Mutating a minibinder against a nuclear transport factor 2 family protein

Target, a nuclear transport factor 2 family protein from Actinomycetes (possibly one domain of it): MTSAPCGGYSAARTTRDDSRSGHDDGARRRPGAAVRRLVDEQQILAPLTRYTHLCDARDGTAWEIFSEDGTDDHNLFGQAIHGWDAIESMFARSSENLEATAHFISNTEIEVDGDRAKTRTYAQCWTWLRFSGDKGAVRPCDYVFVGVYNDDLVRTADGWRISYRRTTPLGTGALGLGEGNETYFAAYAAGVARAL

Starting binder, 90 residues: MDEDEEESEEFRQFLYSIEMIFQILKHDPDGNPEAKEIAYELMDNFVERVEDEEIKEEFRREFEKLMDKYGDIDADAEAFENAVDILYFI

Folding the sequences together gives this model.
Amino acid sequence: MTSAPCGGYSAARTTRDDSRSGHDDGARRRPGAAVRRLVDEQQILAPLTRYTHLCDARDGTAWEIFSEDGTDDHNLFGQAIHGWDAIESMFARSSENLEATAHFISNTEIEVDGDRAKTRTYAQCWTWLRFSGDKGAVRPCDYVFVGVYNDDLVRTADGWRISYRRTTPLGTGALGLGEGNETYFAAYAAGVARAL
Amino acid sequence: MDEDEEESEEFRQFLYSIEMIFQILKHDPDGNPEAKEIAYELMDNFVERVEDEEIKEEFRREFEKLMDKYGDIDADAEAFENAVDILYFI
């Protein structure tokens, strides 16, 4: 955790440096502070983005974006998953049942306070189950999750990591794209065949 | 958010989780009633902390509607646990 302000300070130094940079001639800004905030925000977004790539690769490494004692909380029946080993084990079990996933994130709002951050991110996860169709067959996904990640993050020696994630659905129901989709794809295929 | 709105929101998330599980289970049913038994146990645990009997009855009515929707979907306990794990991959 880094809580020190920018620059070295004695009591007078602290007030003097910040007071001087607060001088306002109407158009003057503090580009160093703005640049530091932009860098912080990019570094915070990195594990959020990396999570989606690691999940969709399903190579067993998505747990890495959590801190060592991190929590993955989907509020599934009052339970959450704590720590790297448990998260890794759970992701490994879940991925064995999946043919493919596609995670999309957007609309991330970021609050930074030193070595801690909070984010709220819109998320979609499109899922194809291994047992819902022939391997590699072109088919609709089995379900789409739409919701948000509310994340607490901490700065570690290896970069920012998620210390607590709460995943909450938006909307009021499961979005199964399969209902009615078989009829839709049959109609679409018939239309393409006629055009040929 | 007041206490009634929070409780209703928690129940909606509970129902969403159950529905997502059964949306997964419908793709590999095996005739075993264990998954529904587990869902009823989870429902009982949820309403145990609800003090207002009228609200508790409302929640049970909504849960029964959901169970009726998936009445033909039977799966074992392992399938239920796998579906929970799948939801954590979100």

The binder meets the site mainly through two segments. Its helix 1 lies across target Phe77, Phe131, Tyr143 and Pro169. The end of helix 4 and the terminal residue reach a largely hydrophobic region that includes target Leu76, Phe91, Leu98, His103 and Phe145.

All structures and effects on binding here come from a computer model, and none was measured. Each mutant is made from the parent, meaning the best design so far, and compared with it.

1. Binder Ile24 touches target Leu129, Phe131 and Tyr143, Ile86 touches target Asn97, Leu98, Leu129 and Tyr143, and Leu87 rests on target Leu76. What do Ile24→Leu, Ile86→Thr and Leu87→Asn do? Result: They are predicted to impair binding, and the parent stays. Thr86 and Asn87 hydrogen-bond to target Asn97 and Tyr143 respectively, but positions 24 and 86 lose nonpolar contacts. The new bonds probably do not repay the lost packing and the cost of stripping water from polar groups.

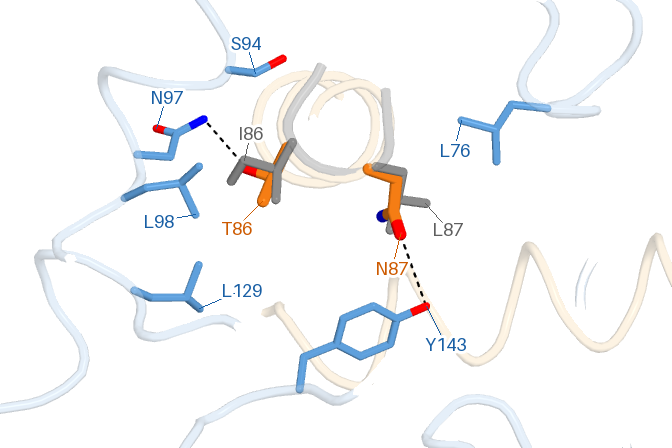
Ile86→Thr and Leu87→Asn, with old side chains gray and new ones orange, near target Leu76, Asn97, Leu98 and Tyr143 in blue. The close-ups each come from a single predicted structure, whose polar contacts are dashed; the text follows the consensus of the predictions, so the two can differ.

2. Binder Gln23 has no steady partner, Leu42 touches target Phe77, and Phe89 sits among target Cys55, Arg58, Phe91, Ser94, Leu98, Thr101 and His103. How do Gln23→Leu, Leu42→Phe and Phe89→Met fare? Result: Predicted binding is about the same, so they are not kept. Phe42 still meets target Phe77. Met89 touches fewer residues but retains target Cys55, Phe91 and Leu98 and a backbone hydrogen bond to His103, suggesting that the ring is dispensable.

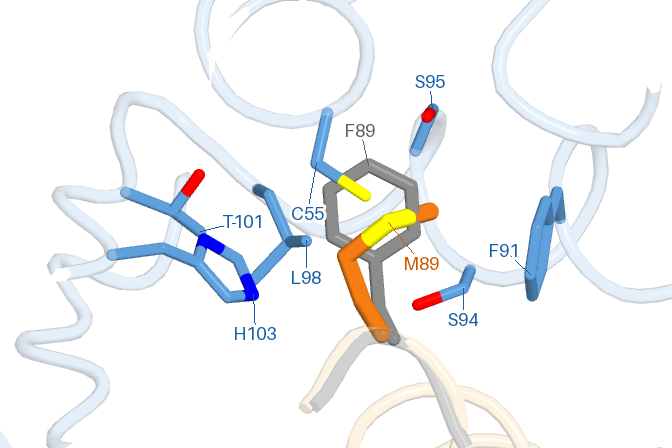
Phe89→Met among target Cys55, Phe91, Leu98 and His103.

3. In helix 1, binder Gln13 touches target Pro169, Glu19 has no regular contact, and Ile24 lies on target Leu129, Phe131 and Tyr143. What follows from Gln13→Met, Glu19→Leu and Ile24→Arg? Result: This mutant is predicted to impair binding severely and is discarded. It cannot be placed reliably on the target, so its contacts are unknown. A charged arginine facing a hydrophobic patch is one plausible cause.

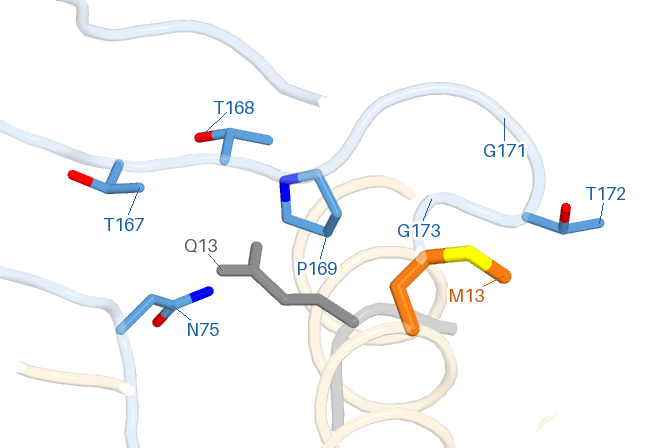
Gln13→Met near target Asn75, Thr168 and Pro169.

4. Binder Phe14 leans on target Phe77, Gln23 is unengaged, Ile24 lies by target Tyr143, and Phe89 adjoins target Phe91 and Leu98. What is the effect of Phe14→Ser, Gln23→Glu, Ile24→Leu and Phe89→Leu? Result: Little change in binding is predicted, and the parent stands. The binder shifts, with Ser14 and Ser17 hydrogen-bonding to the backbone of the target's His74–Phe77 loop. These bonds may offset the reduced packing of Leu24 and Leu89.

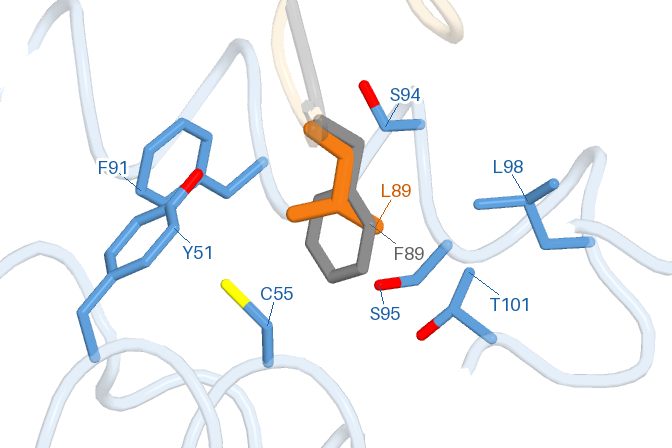
Phe89→Leu beside target Cys55, Phe91, Ser94 and Leu98.

5. Binder Ser17 sits against target Phe77, Gln23 lacks a partner, and Ile24 meets target Leu129, Phe131 and Tyr143. How does binding respond to Ser17→Leu, Gln23→Tyr and Ile24→Phe? Result: The set is predicted to impair binding and is dropped. Leu17 adds target Leu76, but Tyr23 only grazes the surface, Phe24 misses target Phe131, and binder His27 loses target Leu129, Ser132 and Asp142. The added bulk may keep the end of helix 1 from settling.

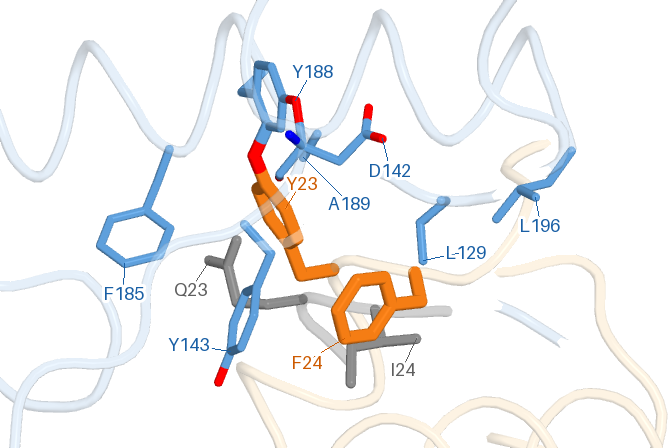
Gln23→Tyr and Ile24→Phe near target Leu129, Asp142, Tyr143 and Phe185.

6. Binder Glu19 makes no steady contact, Leu42 touches target Phe77, and Asn82 brushes target Asn97. Do Glu19→Gln, Leu42→Val and Asn82→Val alter binding? Result: Predicted binding hardly moves, leaving the parent in place. Gln19 skims target Thr172 to Ala174, Val42 keeps target Phe77, and Val82 settles against target Asn97. Contacts lost elsewhere may cancel these small gains.

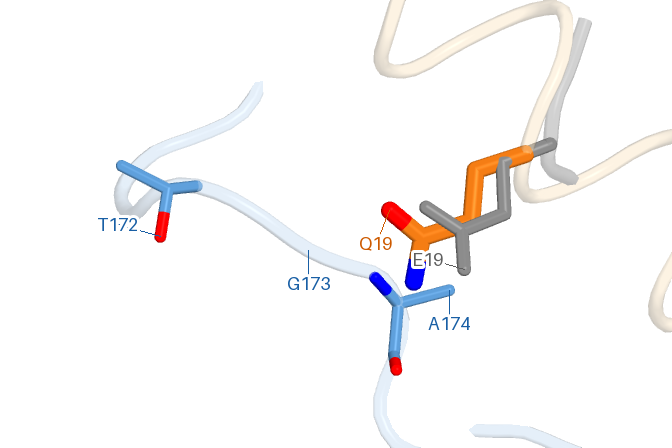
Glu19→Gln beside target Thr172, Gly173 and Ala174.

7. Binder Glu7 has no target partner, Phe14 touches target Phe77, and Ile90 lies against target Cys125 and Phe145 with a backbone hydrogen bond to Tyr51. What do Glu7→Leu, Phe14→Tyr and Ile90→Phe do? Result: They are predicted to improve binding, and this mutant becomes the parent. Phe90 adds target Tyr143 to the earlier packing, and its backbone now bonds to target His103 and Tyr149. Leu7 and Tyr14 gain no partners, so a fuller fit of Phe90 among aromatic residues is the likeliest explanation, though it was not tested alone.

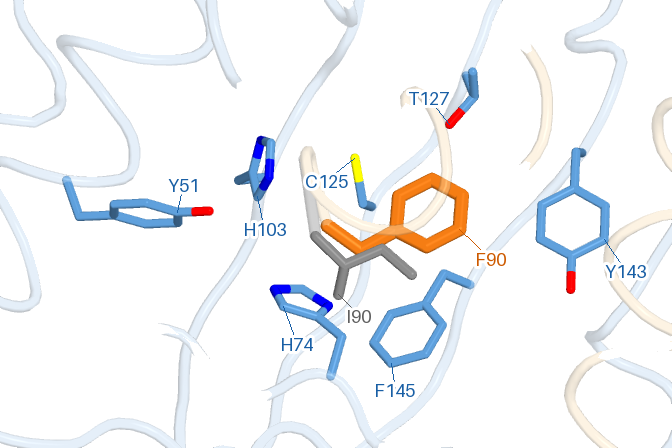
Ile90→Phe among target Tyr51, His103, Cys125, Tyr143 and Phe145.

8. Binder Leu42 touches target Phe77, Ala79 has no steady contact, and Phe89 occupies the space by target Cys55, Phe91 and Leu98. What happens with Leu42→Trp, Ala79→Ile and Phe89→Ala? Result: The combination is predicted to impair binding and is not kept. Trp42 extends to target Leu76 and Gln79, while Ala89 retains only the backbone bond to target His103. The binder shifts, and its Ser17 and Ile21 leave target Phe77. In this parent, the new contacts apparently fail to make up for the lost packing.

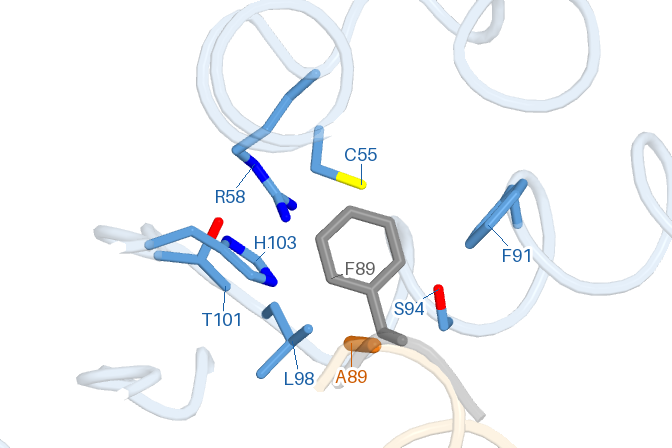
Phe89→Ala with target Cys55, Arg58, Phe91 and His103.

9. Binder Lys69 and Tyr70, in helix 3, make no regular contact, and Val84 just reaches target Leu76. How do Lys69→Glu, Tyr70→Arg and Val84→Ile fare? Result: Impaired binding is predicted, so the parent remains. Glu69 and Arg70 find no partners, and Ile84 still only brushes target Leu76. The contacts do not explain the decline.

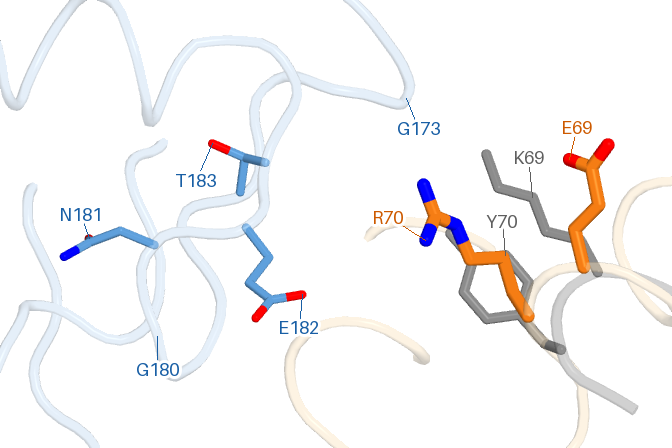
Lys69→Glu and Tyr70→Arg near target Gly180, Asn181 and Glu182.

10. Binder Tyr16 touches target Pro169, Ile18 touches target Phe77, His27 meets target Leu129, Phe131 and Asp142, and Phe90 meets target Cys125, Tyr143 and Phe145. What comes of Tyr16→Phe, Ile18→Met, His27→Ser and Phe90→Val? Result: These mutations are predicted to impair binding and are set aside. Phe16 and Met18 keep the old partners, but Ser27 is nearly out of contact. Val90 loses target Tyr143 and returns to the backbone bond with target Tyr51, which fits a preference for a large ring here.

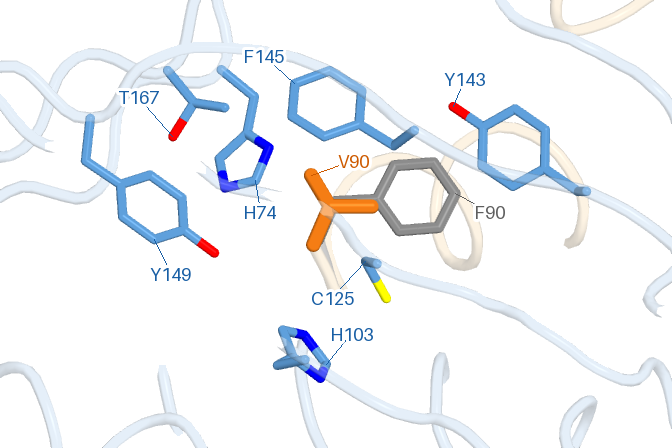
Phe90→Val among target His74, Cys125, Tyr143 and Phe145.

11. Binder Gln13 skims target Asn75, Met20 touches target Pro169, Leu87 rests on target Leu76, and Phe89 adjoins target Phe91. What do Gln13→Lys, Met20→Phe, Leu87→Phe and Phe89→Leu do? Result: Together they are predicted to impair binding, and the parent is retained. Lys13 comes close to target Arg166, where like charges may repel. Phe20 meets target Tyr143 and Phe87 adds target His74 and Phe145, but binder Tyr88 and Phe90 lose backbone hydrogen bonds, perhaps through crowding.

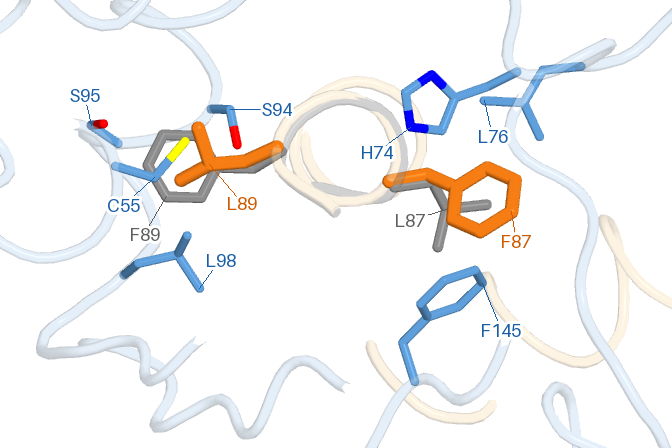
Phe89→Leu and Leu87→Phe near target Cys55, His74, Leu76 and Phe145.

12. Binder Tyr14 lies on target Phe77, Tyr16 on target Pro169, and His27 on target Leu129, Phe131 and Asp142. What is the effect of Tyr14→Phe, Tyr16→Ala and His27→Leu? Result: Binding is predicted to stay much the same, and none is adopted. Phe14 keeps target Phe77, so the hydroxyl seems unimportant. Ala16 and Leu27 make less contact, possibly balanced by binder Met20 reaching target Tyr143 and Thr172.

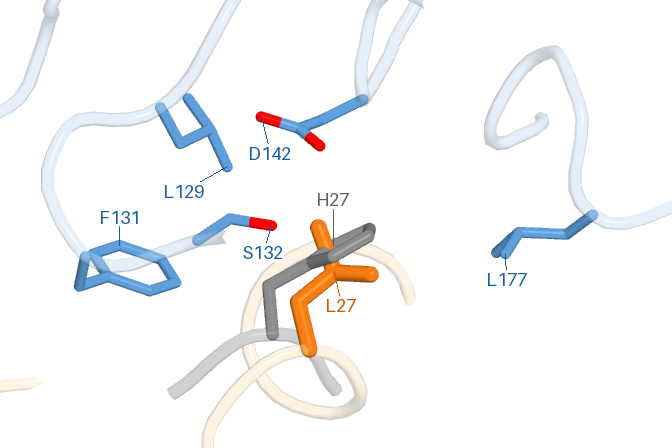
His27→Leu beside target Leu129, Phe131 and Asp142.

13. Binder Tyr14 and Ser17 touch target Phe77, and Ser17 also hydrogen-bonds to the backbone of target Asn75. Binder Leu87 and, faintly, Val84 touch target Leu76. What follows from Tyr14→Val, Ser17→Arg, Val84→Ile and Leu87→Thr? Result: They are predicted to impair binding greatly and are discarded. No dependable arrangement of the complex emerges. Arginine may be too long to fit against this target loop, and threonine may pack less well than leucine.

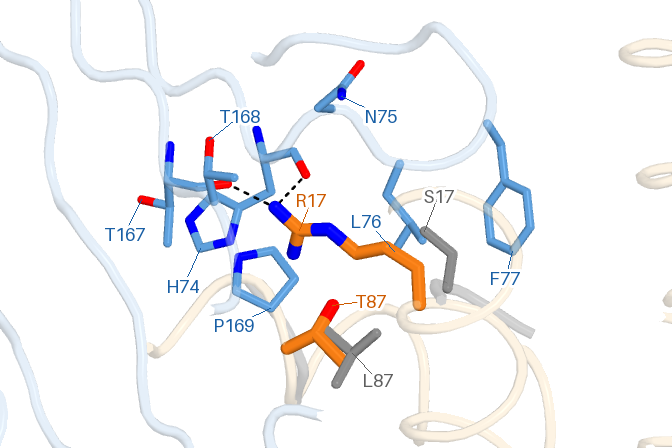
Ser17→Arg and Leu87→Thr near target His74, Asn75, Leu76 and Phe77.

14. Binder Ile24 now only grazes target Leu129 and Phe131, Val84 brushes target Leu76, and Ile86 sits against target Asn97, Leu98, Leu129 and Phe131. How do Ile24→Val, Val84→Ile and Ile86→Ala fare? Result: A large loss of binding is predicted, and the parent stays. The modelled complex is too uncertain to show contacts. Shortening the well-packed Ile86 is the likeliest cause, in line with mutant 1, although neither mutant isolates it.

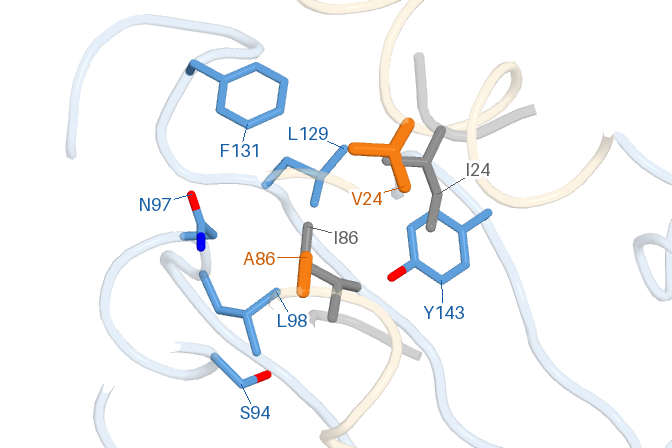
Ile86→Ala and Ile24→Val near target Asn97, Leu98, Leu129 and Phe131.

15. Binder His27 touches target Leu129, Phe131 and Asp142, Asp28 touches target Phe131, and Met43 and Ala79 have no steady partners. What happens with His27→Asn, Asp28→Ala, Met43→Ala and Ala79→Ile? Result: The set is predicted to improve binding and is carried forward as the new parent. Asn27 meets target Leu129, Ser132 and Asp142, while binder Ala28, Ile79 and Ile24 gather around target Phe131. Binder Asn82 also hydrogen-bonds to target Asn97. Surrounding the Phe131 ring with nonpolar groups in place of a carboxylate probably helps.

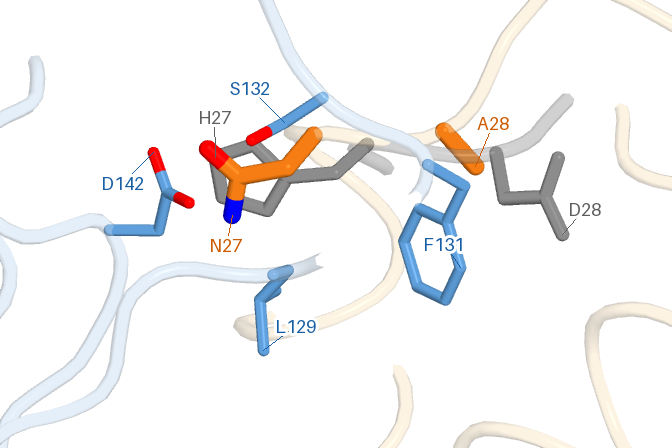
His27→Asn and Asp28→Ala beside target Leu129, Phe131, Ser132 and Asp142.

16. Binder Gln13 touches target Asn75, Leu42 touches target Phe77, and Phe89 lies among target Cys55, Phe91 and Leu98. What do Gln13→Asn, Leu42→Trp and Phe89→Ala do? Result: They are predicted to improve binding, and all three enter the parent. The binder shifts, and Asn13 hydrogen-bonds to the side chain of target Asn75 and the backbone of target Asn75, Phe77 and Gly78. Trp42 rests on target Phe77, Ala89 makes backbone bonds to target Ser94 and His103, and binder Lys26 forms a salt bridge with target Glu179. Trp42 and Ala89 also appeared in the unfavorable mutant 8, so the difference may lie in Asn13 or in the changed parent.

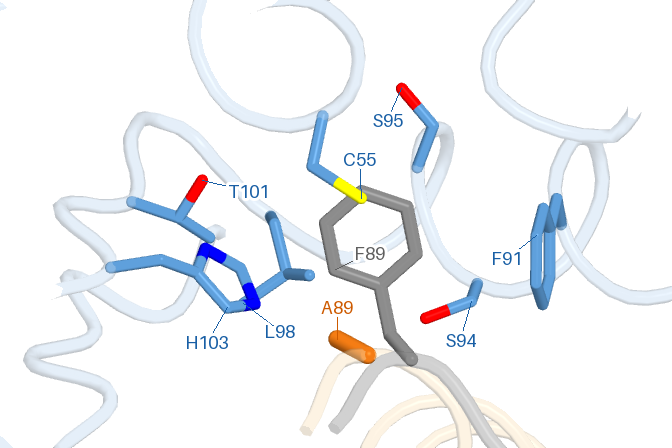
Phe89→Ala with target Cys55, Phe91, Ser94 and His103.

17. Binder Phe11, in helix 1, and the loop residues Pro33 and Gly71 make no steady target contact. What comes of Phe11→Ala, Pro33→Gly and Gly71→Ser? Result: Predicted binding is essentially unchanged, and the parent is kept. The new residues also lack partners. The salt bridge from binder Lys26 to target Glu179 and the backbone bond from Phe90 to target Tyr51 disappear, suggesting that neither is essential.

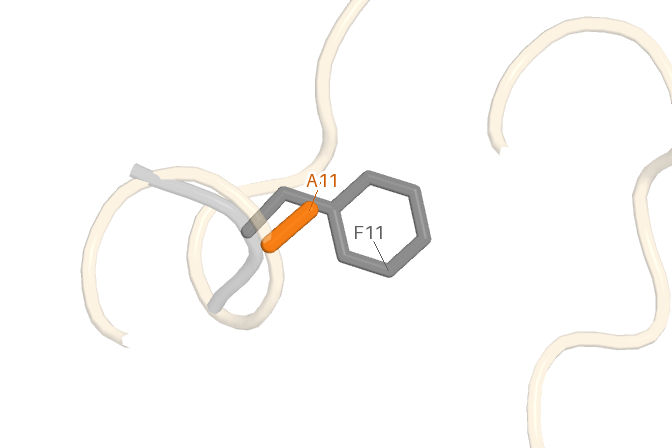
Phe11→Ala, with no target residue near enough to draw.

The best design overall is mutant 16, which also carries the mutations of mutants 7 and 15 and is predicted to bind far better than the starting binder.

Its sequence: MDEDEELSEEFRNYLYSIEMIFQILKNAPDGNPEAKEIAYEWADNFVERVEDEEIKEEFRREFEKLMDKYGDIDADAEIFENAVDILYAF

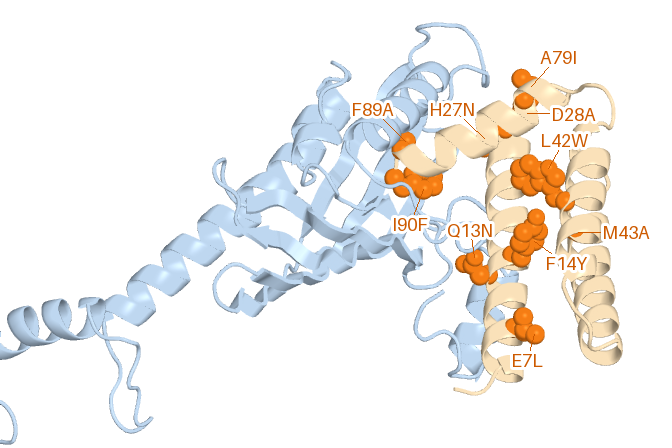
The whole final complex, with the target pale blue, the binder pale orange and side chains that differ from the start as orange spheres.

The predictions favor a hydrophobic anchor at the binder's C terminus. Ile86 lies against target Leu98, Leu129 and Phe131, Leu87 and the never-varied Tyr88 lie against target Leu76, and an aromatic ring at 90 fits among target Cys125, Tyr143 and Phe145. Binder Asp85, also untested, adds a salt bridge to target Arg93. Position 89 keeps its backbone bond to target His103 with every side chain tried, and can be as small as alanine in a suitable setting.

Along the target's Asn75–Gly78 loop, they favor short hydrogen-bonding side chains at binder positions 13 and 17, with aromatic or aliphatic groups at 14, 18, 21 and 42 around target Phe77. Target Phe131 appears to prefer nonpolar neighbors such as binder Ala28 and Ile79.

They disfavor mutants carrying a small or polar residue at binder position 86, a polar or aromatic one at 87, valine at 90, bulk at 17, or positive charge at 13 or 24. Because every mutation came with others, each of these preferences remains an inference.